Target, a DUF1554 domain-containing protein from Spirochaetia: MFVTSSNATLTGGISALDSQCSSDSNKPSGGGTYKAMVADGTNRIACTTANCSGGTGEHTDWVLKPSKTYQRSDGTTIGTTTANGVFSFPLTAAISTTVVGTNSTVTGLNNDWTSSANDCSNFSSAGANTSNGLHDSTSNNLLTVGSSGCGNTMKIICVEQ

Starting design, an 86-residue minibinder: MIIMTLEEFKEEIRELLEEIKEEKGFSEEELEEYFKEFIEEFKKEMIEDGELDPDGILIINYGDDTEENRKKLRERYKRVLKEFVQ

The site consists mostly of target loops, notably Thr98 to Asn103, Asp136 and Asn152 to Lys155, alongside strand residues Ser104, Asn132, Leu134 and Ser148. The binder meets it with helices 2 and 3 and with loop residues Glu51, Asn61 and Tyr62. All structures and binding outcomes here are predictions, with no measured affinities behind them. Each round alters the incumbent, the best design so far.

Problem 1. How does E41Q+V80D affect the starting design?

Solution. It is predicted to impair binding severely, and the starting design stays. In the incumbent, binder Glu41 (helix 2) and Val80 (helix 3) rest against target Val100, with Val80 also meeting target Thr98. The variant cannot be placed reliably. A carboxylate beside these methyl groups is plausibly costly, but the two replacements are not separated.

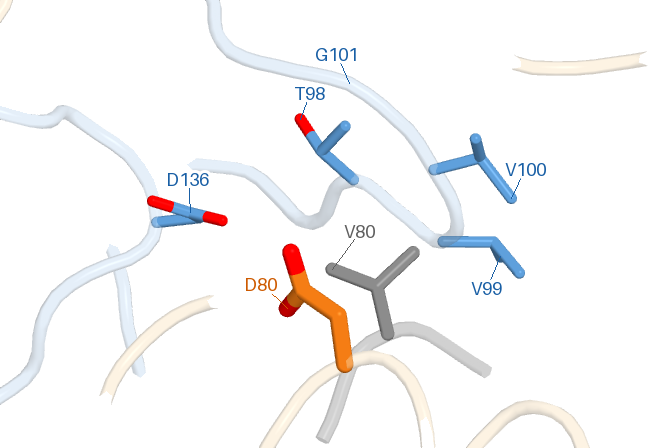
V80D near target Thr98, Val99 and Val100, with the old side chain gray, the new one orange and target residues blue. Each close-up shows one of several predicted models, with close polar atoms joined by dashes; the text follows the consensus of the predictions, so the two can differ.

Problem 2. What does I60F do in strand 2?

Solution. Predicted binding is stronger, and this becomes the incumbent. Neither side chain keeps a steady hold on the target, but neighboring binder Asn61 gains a backbone hydrogen bond to target Asn132. The larger ring may help indirectly by positioning that loop.

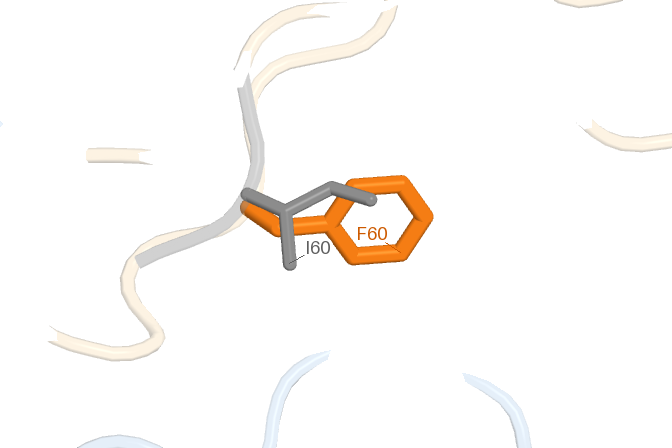
I60F, with no target residue close enough to draw.

Problem 3. What follows from E51N+R76M?

Solution. The pair is computed to be highly unfavorable and is dropped. Binder Glu51 hydrogen-bonds to target Thr102, while binder Arg76, in helix 3, hydrogen-bonds to the backbone of target Val99 and forms a salt bridge with target Asp136. The variant has no dependable bound arrangement. Methionine cannot supply arginine's polar interactions, though shortening residue 51 may also matter.

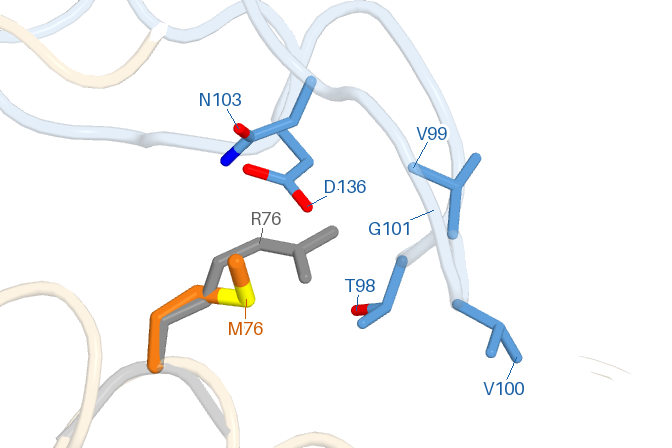
R76M overlaid on the earlier design's pose, near target Val99, Asn103 and Asp136.

Problem 4. How does D49W+R76F compare?

Solution. Predicted binding is far weaker, so the incumbent stands. Aromatic rings replace the binder's side of the salt bridges from Asp49 (helix 2) to target Lys155 and from Arg76 to target Asp136, and no trustworthy pose emerges. Either lost charge, or the added bulk, could be responsible.

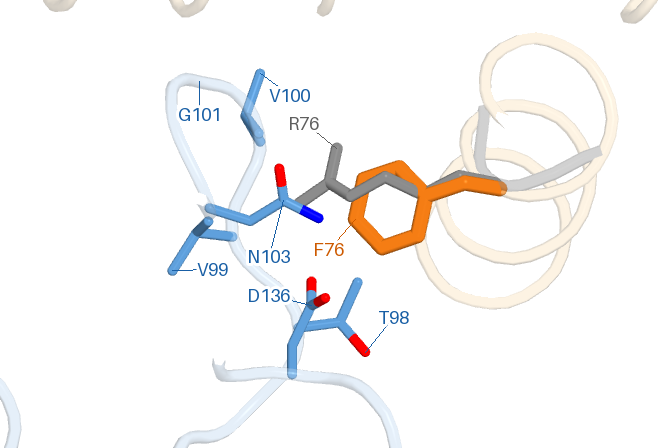
R76F overlaid on the earlier design's pose, near target Val99, Asn103 and Asp136.

Problem 5. What is the effect of N61T+R79N?

Solution. It is predicted to impair binding and is set aside. Binder Asn61 hydrogen-bonds to target Ser104, Asn132, Ser148 and Thr153, whereas binder Arg79, in helix 3, only grazes target Thr98 and Asp136. The variant's placement is uncertain. Branched threonine may fit this polar patch poorly, but a contribution from residue 79 cannot be excluded.

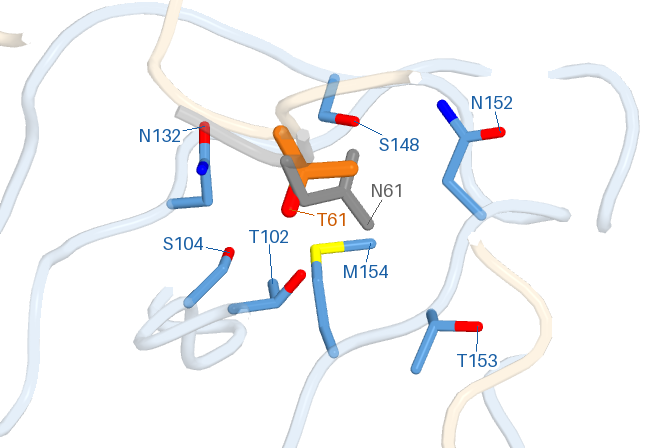
N61T among target Ser104, Asn132, Ser148 and Thr153.

Problem 6. How does I59F+N61D fare?

Solution. The pair is predicted to improve binding greatly and is carried forward. Binder residue 59, in strand 2, has no steady target contact before or after. Binder Asp61 keeps the hydrogen bonds to target Asn132 and Ser148 but gives up those to Ser104 and Thr153.

Elsewhere, binder Asp49, Phe60 and Tyr62 gain contacts with target Asn7, Thr102 and Asn103, respectively, while binder Met46 and Glu51 lose some packing. The interface may settle into a better fit, though this round cannot divide the credit.

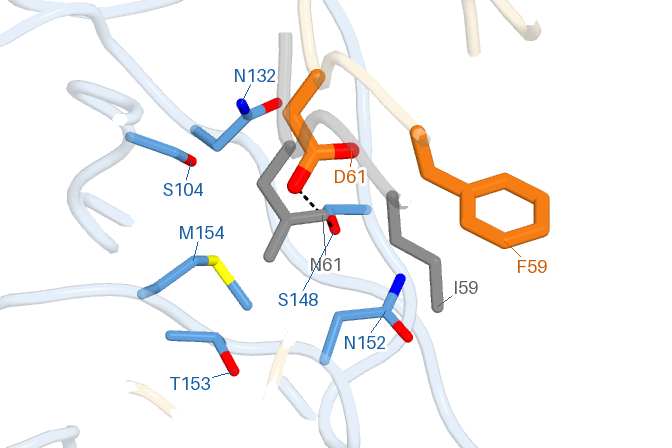
N61D and I59F, with target Ser104, Asn132, Ser148 and Thr153.

Problem 7. What happens with R76Q?

Solution. Predicted binding is much weaker, and arginine stays. Binder Arg76 hydrogen-bonds to the backbone of target Val99 and Gly101, lies against target Asn103 and pairs with target Asp136. With glutamine, no reliable pose is found. This lone replacement suggests that polarity is insufficient without arginine's reach and charge, consistent with the methionine and phenylalanine variants.

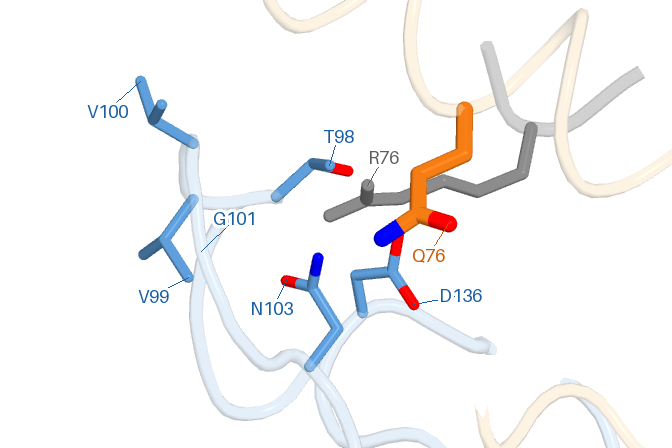
R76Q near target Val99, Gly101, Asn103 and Asp136.

Problem 8. What does K72L do in helix 3?

Solution. It is computed to be favorable and joins the incumbent. Binder Lys72 only brushes target Asn141, while leucine also lightly meets target Leu134 and Val145. A nonpolar side chain probably suits these hydrophobic neighbors, although the contacts are faint.

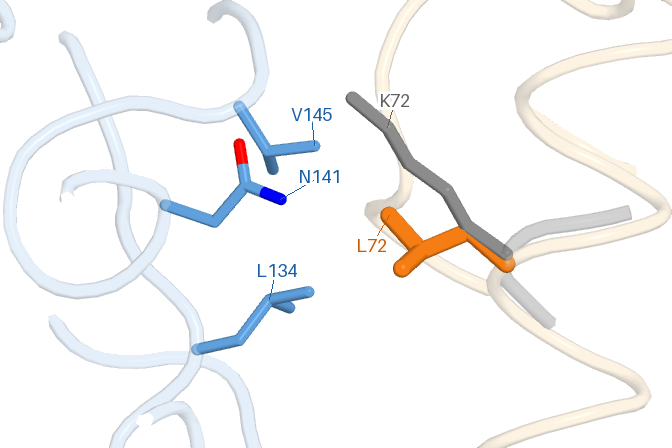
K72L beside target Leu134, Asn141 and Val145.

Problem 9. How does F59Y+D61M compare?

Solution. Predicted binding is weaker, and neither replacement is kept. Binder residue 59 loses its glancing contact with target Thr102. Binder Met61 lies against target Ser104 and Asn152 and retains the backbone hydrogen bond to Asn132, but loses the bond to Ser148. Binder Phe84 also leaves target Val100. Nonpolar packing may be a poor exchange at residue 61, but the tyrosine could share the blame.

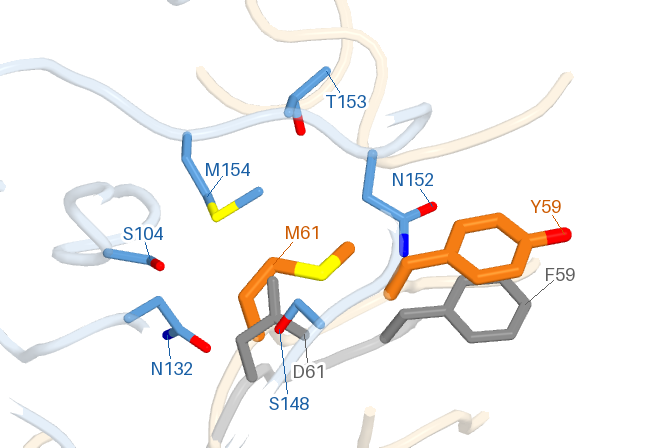
D61M and F59Y, with target Ser104, Asn132, Ser148 and Asn152.

Problem 10. What comes of K24R in helix 1?

Solution. Predicted binding is essentially unchanged, so the incumbent remains. The replacement preserves the positive charge, and neither side chain steadily contacts the target.

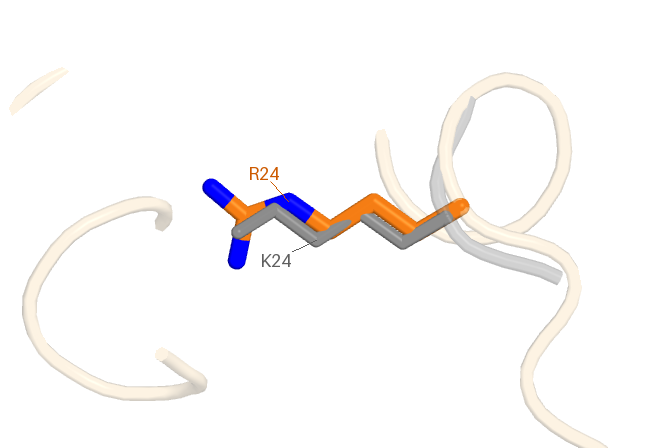
K24R, with no target residue near enough to show.

Problem 11. What is the effect of V80A?

Solution. It is predicted to impair binding sharply, and valine is retained. Binder Val80 sits against target Thr98, whereas alanine meets target Val99 instead. Other contacts shift too: binder Phe42 leaves target Gly101, and binder Asp49 trades target Asn7 for Thr153. Valine's nonpolar bulk probably helps seat the target loop, which would also fit the earlier aspartate variant.

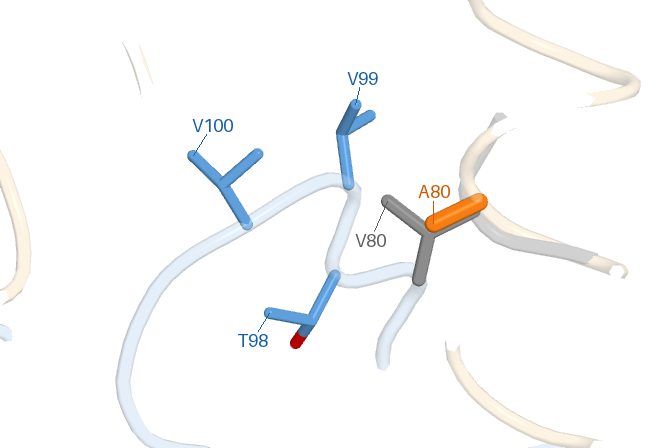
V80A beside target Thr98, Val99 and Val100.

Problem 12. How does E12I in helix 1 fare?

Solution. It is computed to be about neutral and is not adopted. Despite the switch from charged to hydrophobic, neither side chain has a lasting target contact, which probably explains the indifference.

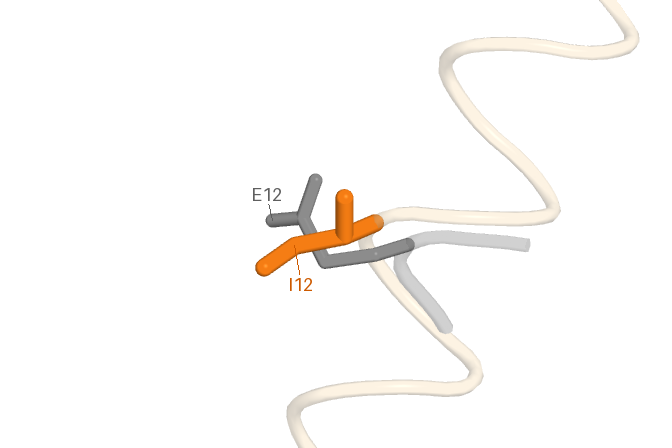
E12I, with no target residue within drawing range.

Problem 13. What follows from L72Y?

Solution. The replacement is computed to be strongly unfavorable, so leucine stays. Binder Tyr72 presses on target Leu134 but loses leucine's light contacts with target Asn141 and Val145. Along helix 3, binder Arg79 loses a salt bridge with target Asp136, and binder Phe84 loses target Val100. The larger ring may displace the helix, suggesting that this spot prefers a moderately sized nonpolar group.

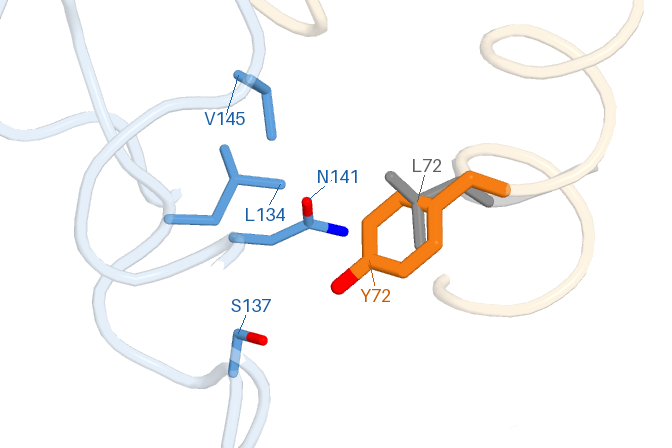
L72Y near target Leu134, Asn141 and Val145.

Problem 14. What does D61N do?

Solution. Predicted binding is far weaker, and aspartate is kept. Binder Asn61 maintains the bonds to target Asn132 and Ser148 and adds others, including to Ser104 and Thr153. Yet binder Phe42, Asp49 and Phe84 lose their contacts with target Gly101, Asn7 and Val100, respectively.

This reversal isolates residue 61 and supports a role for aspartate in round 6. The local hydrogen bonds do not explain the preference; the carboxylate may favor a better overall seating.

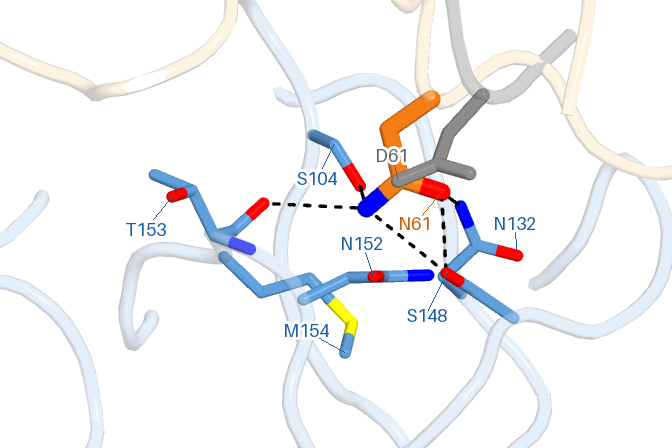
D61N among target Ser104, Asn132, Ser148 and Thr153.

Problem 15. How does E41P+F42Y affect helix 2?

Solution. It is predicted to impair binding greatly, and the incumbent holds. Binder Glu41 and Phe42 cover target Val100, with Phe42 also reaching target Gly101. Proline makes no steady contact, and tyrosine merely skims target Val99. Binder Phe38 and Glu45 also lose contacts with this loop. Proline may distort the helix, or tyrosine's hydroxyl may fit badly; their effects are not separated.

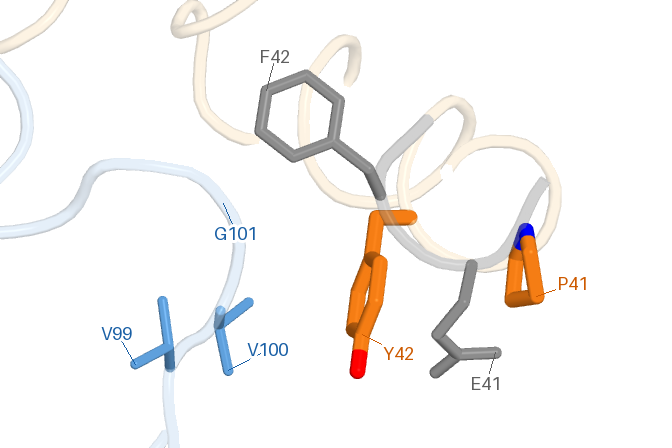
F42Y and E41P beside target Val99, Val100 and Gly101.

The best design overall carries I59F+I60F+N61D+K72L. Its interface is modelled with confidence, and its predicted binding is far stronger than that of the starting design.

Final sequence: MIIMTLEEFKEEIRELLEEIKEEKGFSEEELEEYFKEFIEEFKKEMIEDGELDPDGILFFDYGDDTEENRKLLRERYKRVLKEFVQ

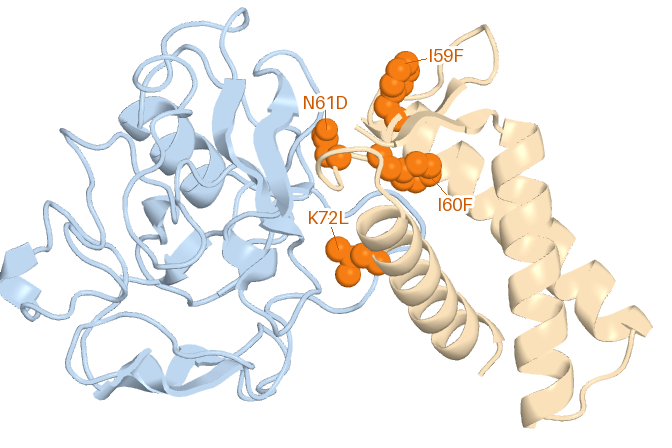
The final complex, with the target pale blue, the binder pale orange and side chains that differ from the start as orange spheres.

The predictions favor a binder that grips the target's Thr98 to Asn103 loop from two helices. Binder Phe38, Glu41, Phe42, Glu45 and Phe84 cover target Val100, while Val80 supplies branched nonpolar bulk at target Thr98. Binder Arg76 provides the long, positive side chain that links the loop's backbone to target Asp136. Binder Asp49, opposite target Lys155, and Glu51, at target Thr102, add polar contacts, though neither is tested alone.

The models also prefer aspartate at binder position 61, by target Asn132 and Ser148, phenylalanine at 60, and leucine at 72, near target Leu134 and Val145. They argue against replacing Arg76, shrinking Val80, putting a bulky ring at 72 or neutralizing Asp61, even when that adds hydrogen bonds. Proline at 41 together with tyrosine at 42 is also disfavored, while the replacements tried in helix 1 make little predicted difference.